A binder for this antibiotic biosynthesis monooxygenase from Rhodobacterales faced a chemically mixed surface. Methionine, leucine, alanine and phenylalanine lay among glutamates, serines and other polar residues, spread over helices, strands and loops. Covering nonpolar groups is generally favorable, whereas stripping water from polar ones has a cost unless they find new partners. The problem was to manage both with the loops of a nanobody.

Target sequence: MSVIETVRYRLKDGATQKDALAAWEESQSFARAQNGFLGRKLAVTAEGDFLDHVEWASIEDAKSAAANFDPSKFPELLGLMKVLDESSMTMTHYEVLGEATA

Starting nanobody: EVQLVESGGGLVQPGGSLTLSCAASGFTFSPPRMAWYRQAPGKKRELVAGILGTVYEKYMDSVKGRFTISRDNAKNSVYLQMNSLRAEDTAVYYCATAVDGYFLFDKPETYDLWGQGTLVTVSS

Backbone model:
Amino acid sequence: MSVIETVRYRLKDGATQKDALAAWEESQSFARAQNGFLGRKLAVTAEGDFLDHVEWASIEDAKSAAANFDPSKFPELLGLMKVLDESSMTMTHYEVLGEATA
Amino acid sequence: EVQLVESGGGLVQPGGSLTLSCAASGFTFSPPRMAWYRQAPGKKRELVAGILGTVYEKYMDSVKGRFTISRDNAKNSVYLQMNSLRAEDTAVYYCATAVDGYFLFDKPETYDLWGQGTLVTVSS
């Protein structure tokens, strides 16, 4: 059963939305290489609250990707870690119950 | 049978140094996220330092420049080098690990495993 992973955060003082998007784009090679990766979107509110929305083929794939999140092995992750305010970050996994497309 | 064991605590004078060690046993992998927390008498447990992989480190403000976290994946161990110790550093120090790498260092509920703690006393 596919899973939606949400990672919500604010940026560190001095980091911009442009910085966040660039760091997120740099991290895409990591995300695409993980088993079960289905898609990803980055969104933000007018107030600067970010949502990184990732779809995985299963909860086990999402957990495996989290276990692989290691910037010493994947330096493309370092940009995100420099711009995110870690204390504001939350991650939640949702089991997909239904889907509708246009 | 998976466990974390801290060592290296003790009594030290202000300005002194200690190295804490935390050895993991029963693991067949190196957890990506490891951290040191501490709890002083009458206070809540607080993050001291965290490490993700071997390259990303986070420190609480009051220990920056004095404490260094490191890890040795071959020994399945994490270390805390504590220099220029102060009386306010007196606490029980705990190590913790998590299998996820999303650098949620300051969220104690996200750690899978905790050690029993090692006491550090900084006193004249």

All structures and binding outcomes described here were computed predictions, not measurements. Residues are numbered sequentially along each chain, without an antibody numbering scheme.

At the start, the binder's CDR1 met target A67, its CDR2 lay against a patch including target P71, S72 and M81, and its CDR3 reached from target E5 and A66 to E86 and M89. Each candidate was made from the best design so far and compared with it.

With L104I in CDR3, predicted binding improved. Leucine had rested against target M89, while isoleucine touched both M89 and T90. Elsewhere, hydrogen bonds formed from binder V99 to target A67 and from binder D106 to target S87, and one between binder G101 and target A66 disappeared. Moving the side chain's branch nearer the backbone may have improved the fit beside the target strand. The substitution was carried forward.

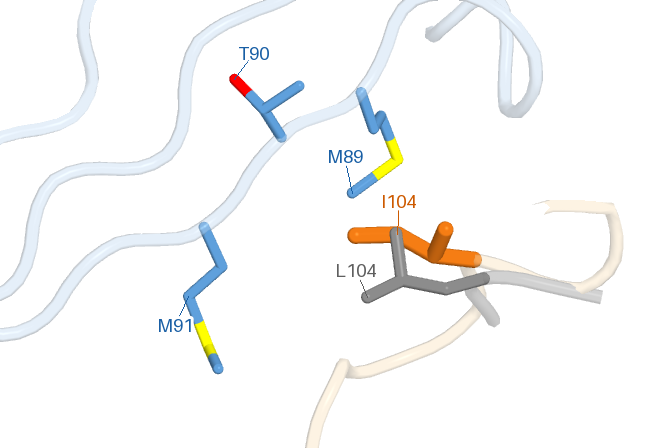
L104I beside target M89, T90 and M91, with the old side chain gray, the new one orange and target residues blue. In every panel, a dashed line is a polar contact in that particular model; some don't hold up in repeat predictions, and the text doesn't count them.

In the Y102L variant, predicted recognition of the target was poorer. This CDR3 tyrosine had hydrogen-bonded to target E5 and lain against E5, V7, A66, F69 and M91. Leucine retained only A66 and M91. It offered nonpolar surface, but apparently could not replace the ring's reach or its hydroxyl, and tyrosine stayed.

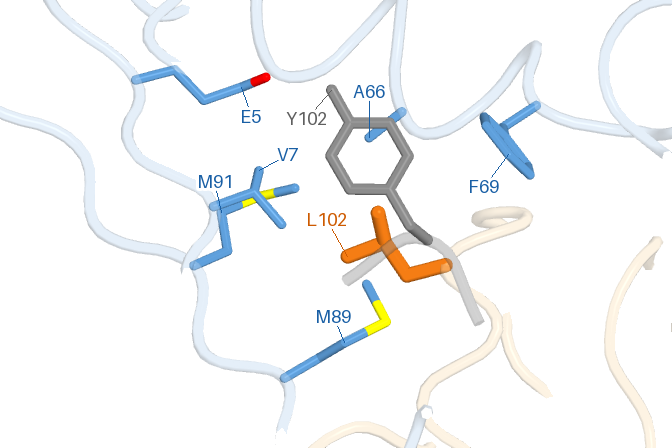
Y102L among target E5, V7, A66, F69, M89 and M91.

The modelled interface after G53Y was plausibly much less stable. The CDR2 glycine had only grazed target D70 and S72, and the variant could not be placed reliably on the target. A large ring may have lacked room there, or the loop may have needed a backbone shape that glycine adopts easily.

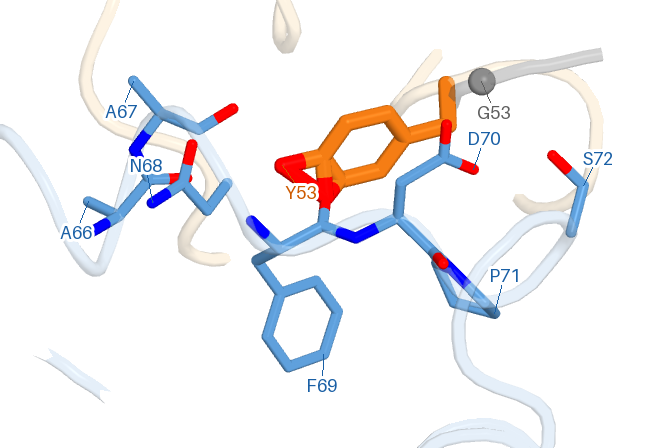
G53Y beside the target segment from A66 to S72.

F103I amounted to a large predicted setback. The CDR3 phenylalanine had nestled among target F69, M81, L84, E86 and M89, a mostly nonpolar pocket. With isoleucine, no dependable bound arrangement emerged, which suggested that hydrophobicity was insufficient without suitable length and shape.

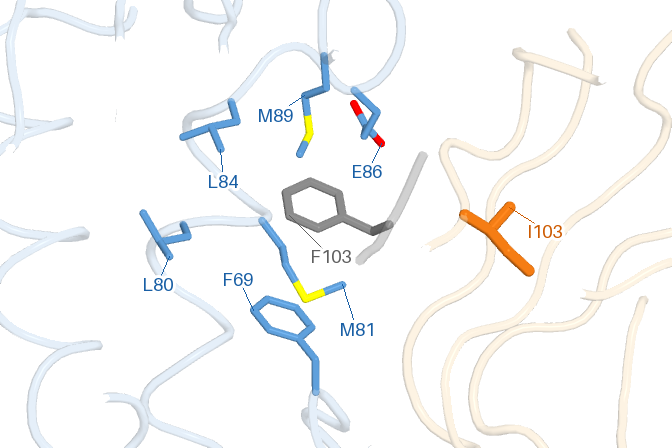
F103I laid onto the earlier design's pose, with target F69, L80, M81, L84, E86 and M89.

The binder was changed by F103L, and what followed for predicted binding was impairment. Leucine still touched target M81, E86 and M89 but lost F69 and L84, and the binder's hydrogen bonds to target A67 and S87 also went. The setback was smaller than with isoleucine, perhaps because a side chain branching farther from the backbone better imitates phenylalanine.

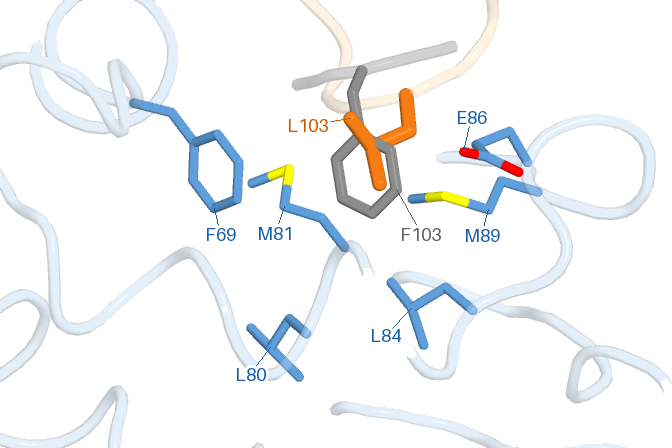
F103L among target F69, L80, M81, L84, E86 and M89.

Introducing Y102Q into the binder greatly decreased its predicted affinity for the target. Glutamine could in principle donate a hydrogen bond to target E5, as tyrosine had, but the variant's placement was too uncertain to assign contacts. Since leucine had fared less badly, nonpolar contact with target A66 and M91 probably mattered at this position.

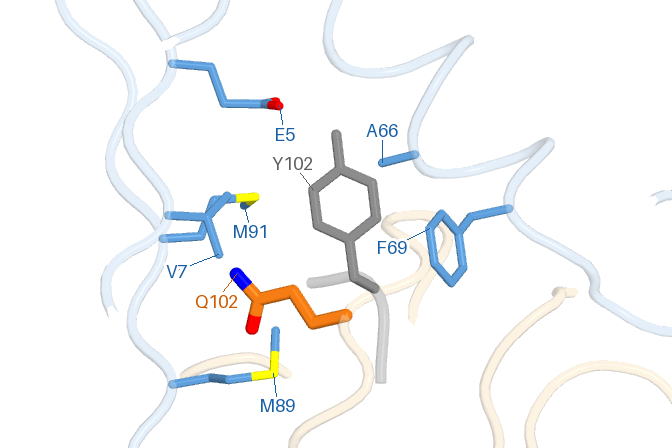
Y102Q laid onto the earlier design's pose, with target E5, V7, A66, F69 and M91.

With F103V, predicted binding weakened sharply. Valine made no lasting contact with the target, abandoning the pocket around F69, M81 and L84. The neighboring binder Y102 also lost its hydrogen bond to target E5, and new contacts elsewhere did not compensate. Like isoleucine, valine branches close to the backbone and was probably too short to seat the loop.

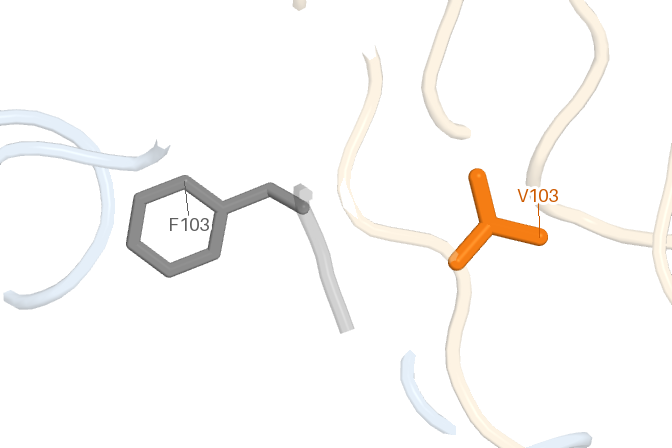
F103V, with the old binder laid onto the new pose and no target residue near enough to draw.

In the P32Y variant, computed recognition was poorer. The CDR1 proline had sat against target A67, which tyrosine merely brushed. Binder P31 took up contact with A67, while binder L52 lost target M81. Proline's compact ring and restricted backbone may have suited this spot better than a bulky aromatic group.

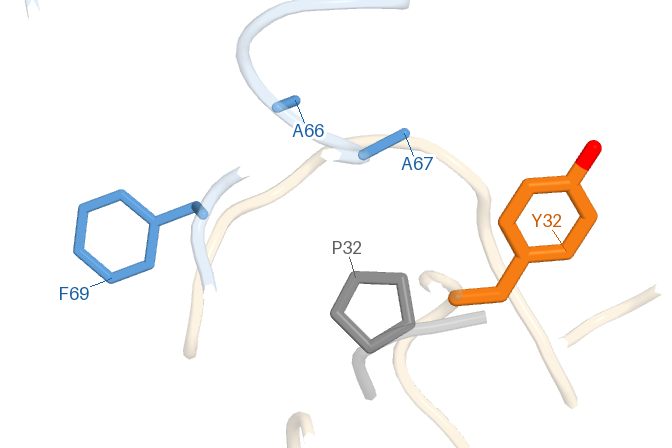
P32Y near target A66, A67 and F69.

The predicted interface after T54S was plausibly less stable. Threonine and serine at this CDR2 position both hydrogen-bonded to target S72 through backbone and side chain, so the contacts did not explain the difference. Threonine, with its extra methyl group, was retained.

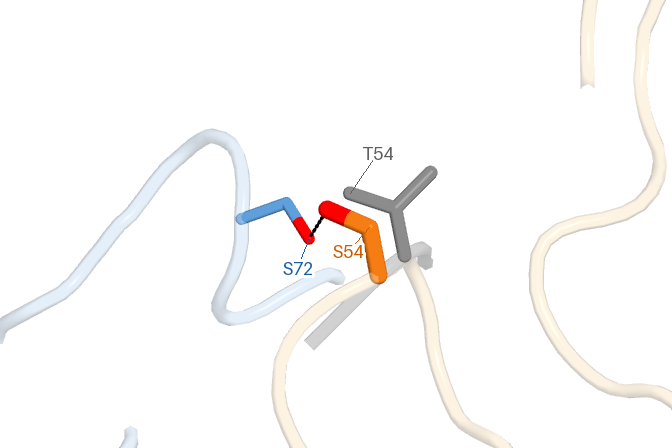
T54S beside target S72.

P32M was, in the prediction, a severe setback. Where proline had met target A67, methionine left the binder without a credible position on the target. Together with the tyrosine result, this suggested a role for proline's rigidity, although the contacts could not show why methionine fared worse.

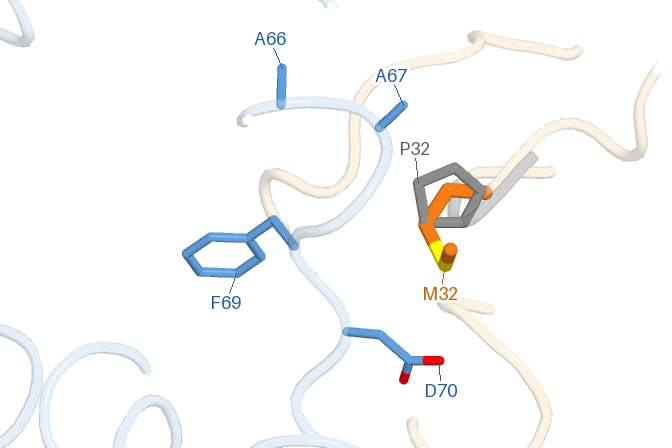
P32M near target A66, A67, F69 and D70.

The binder was altered by G101H, and strong impairment of predicted binding followed. This CDR3 glycine had made only glancing contact with target A66 and M91, and the histidine variant yielded no trustworthy complex. As at binder position 53, sparse contact did not guarantee room for a ring, which may have crowded the target or distorted the loop.

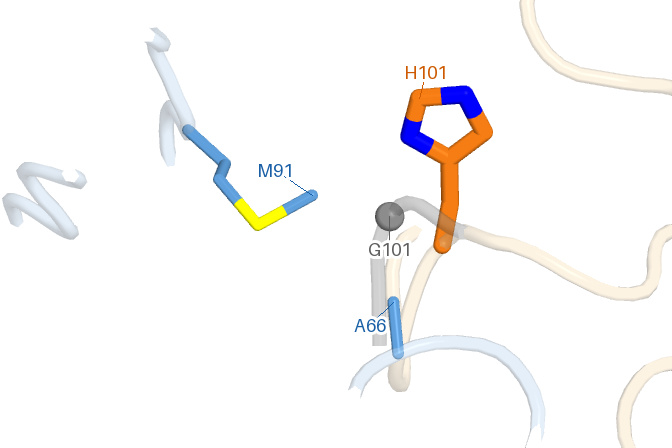
G101H beside target A66 and M91.

Introducing I104V decreased the binder's expected affinity. Valine kept contact with target M89 but lost T90, and nearby the backbone hydrogen bond from binder V99 to target A67 gave way to the earlier one from G101 to A66. Valine shares isoleucine's branching but is a carbon shorter, so isoleucine's advantage seemed to require reach as well as shape.

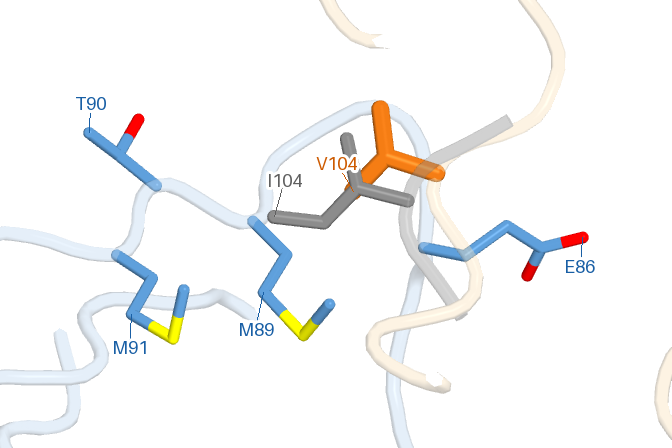
I104V beside target E86, M89, T90 and M91.

With F103Y, modelled binding weakened. Tyrosine preserved contact with target F69, M81, L84 and E86 and added a hydrogen bond to the backbone of target L80. However, it lost M89, and the binder's hydrogen bonds to target A67 and S87 disappeared. Accommodating a hydroxyl in this largely nonpolar pocket probably cost more than the new bond returned.

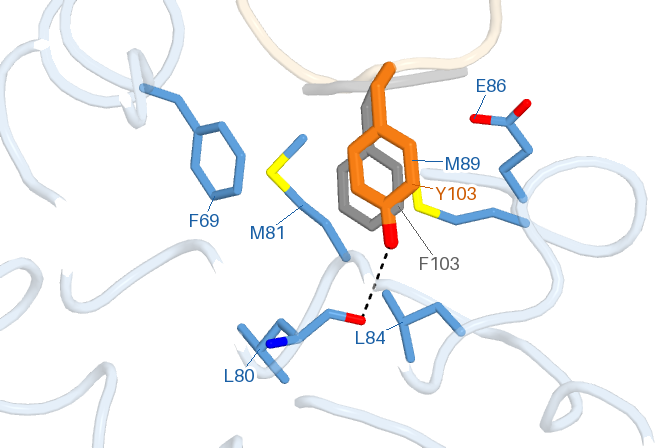
F103Y among target F69, L80, M81, L84, E86 and M89.

In the Y56I variant, predicted recognition was far poorer. The CDR2 tyrosine had leaned on target M81 and hydrogen-bonded to target E86, whereas the isoleucine variant had no well-defined binding mode. Loss of the ring, the hydroxyl or both could have been responsible. The best design so far still carried L104I alone.

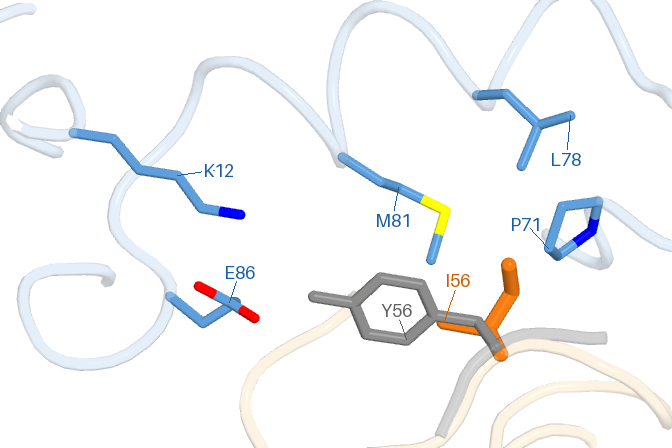
Y56I laid onto the earlier design's pose, with target K12, P71, L78, M81 and E86.

The computed interface after D100F was plausibly more stable. The CDR3 aspartate had touched only target M91. Phenylalanine spread across I59, A62, K63 and A66 on a target helix and M91 and H93 on a strand. Binder P32 also gained target F69, and binder V99 gained target K63 while losing its hydrogen bond to A67. The ring probably covered nonpolar surface that a small, charged side chain had left unused. D100F joined L104I.

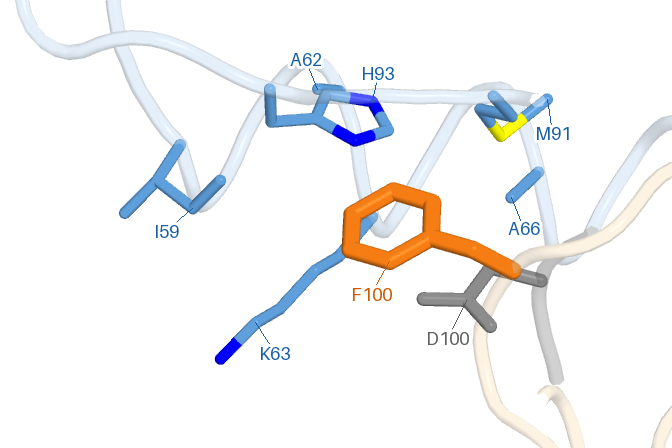
D100F among target I59, A62, K63, A66, M91 and H93.

R33L came out as a predicted improvement. Neither arginine nor leucine at this CDR1 position touched the target consistently, but the CDR2 contacts shifted. Binder Y56 gained target P71, S72 and L78 and gave up its hydrogen bond to E86, while binder L52 lost target F69 and binder V55 lost target P71. The benefit was presumably indirect, perhaps a repositioning of the neighboring loop. R33L was kept alongside D100F+L104I.

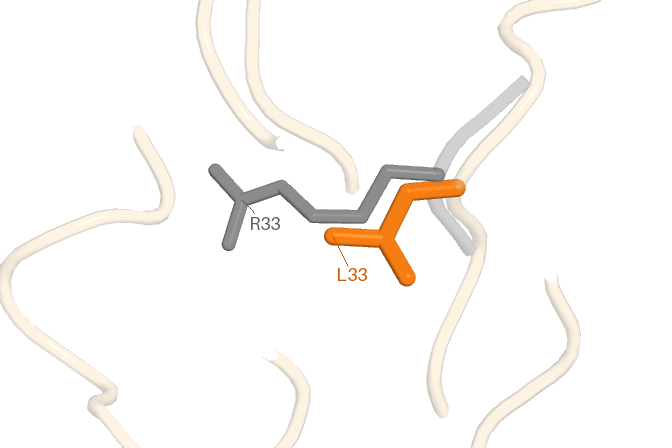
R33L, with no target residue near enough to draw.

The binder was changed by T110I, with no net effect on predicted binding. Both side chains at this CDR3 position only skimmed target M91, although binder T54 gained a backbone hydrogen bond to target S72. The position seemed too peripheral for extra nonpolar surface to help, and the substitution was not kept.

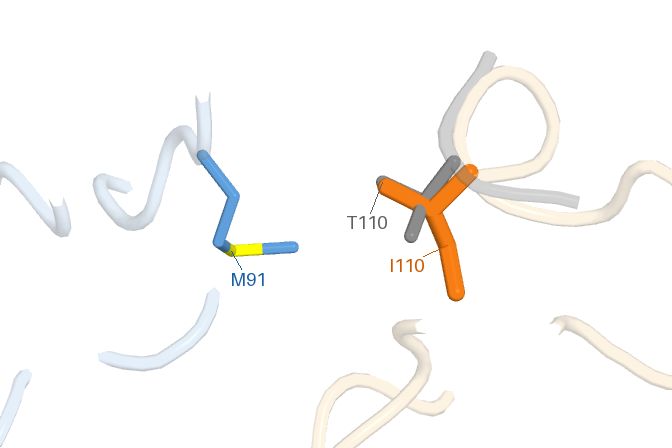
T110I near target M91.

Introducing Y102R greatly decreased predicted affinity. Arginine replaced tyrosine's hydrogen bond to target E5 with a salt bridge and still touched F69 and M91, but it lost A66. Farther along the loop, binder I104 lost target M91 and binder F105 lost its backbone hydrogen bond to target E86. Pairing charges apparently could not make up for exchanging a flat ring for a flexible, strongly hydrated side chain.

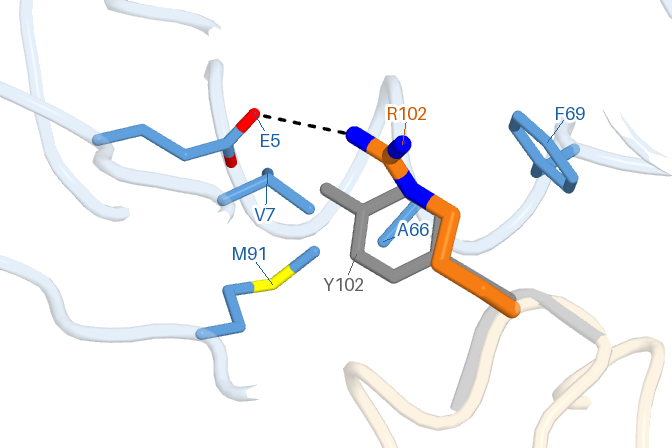
Y102R among target E5, V7, A66, F69 and M91.

The best design overall was R33L+D100F+L104I. It was predicted to bind far better than the starting nanobody, and its interface was modelled with confidence.

Final sequence: EVQLVESGGGLVQPGGSLTLSCAASGFTFSPPLMAWYRQAPGKKRELVAGILGTVYEKYMDSVKGRFTISRDNAKNSVYLQMNSLRAEDTAVYYCATAVFGYFIFDKPETYDLWGQGTLVTVSS

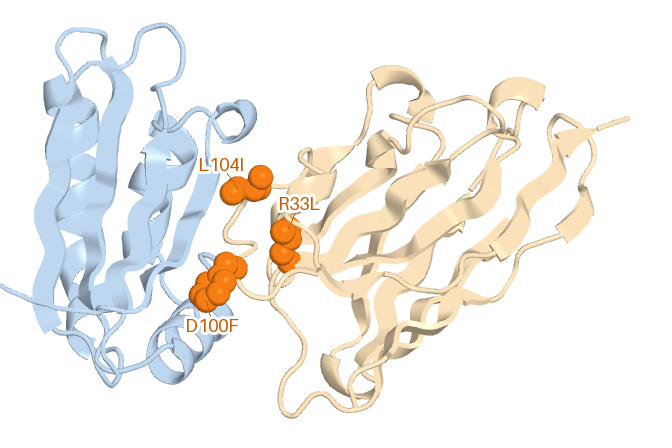
The whole final complex, with the target pale blue, the binder pale orange and the side chains of R33L+D100F+L104I as orange spheres.

The predictions favored an interface carried by aromatic side chains in CDR3. Binder F100 covered target A62, K63, A66 and H93. Binder Y102 combined a ring against target A66, F69 and M91 with a hydrogen bond to E5. Binder F103 filled the pocket around target F69, M81, L84 and M89, where phenylalanine outperformed every replacement tried. Beside these rings, position 104 did best with isoleucine against target M89.

In the binder's supporting loops, the predictions favored proline at 32, leucine over arginine at 33, threonine over serine at 54, and tyrosine at 56, which finally lay against target P71, S72, L78 and M81. Polar links completed the modelled interface, including a salt bridge from binder K58 to target E86. The predictions argued against placing bulky rings at G53 or G101, replacing Y56, Y102 or F103 with aliphatic side chains, and giving up a close nonpolar fit for an extra hydrogen bond or salt bridge.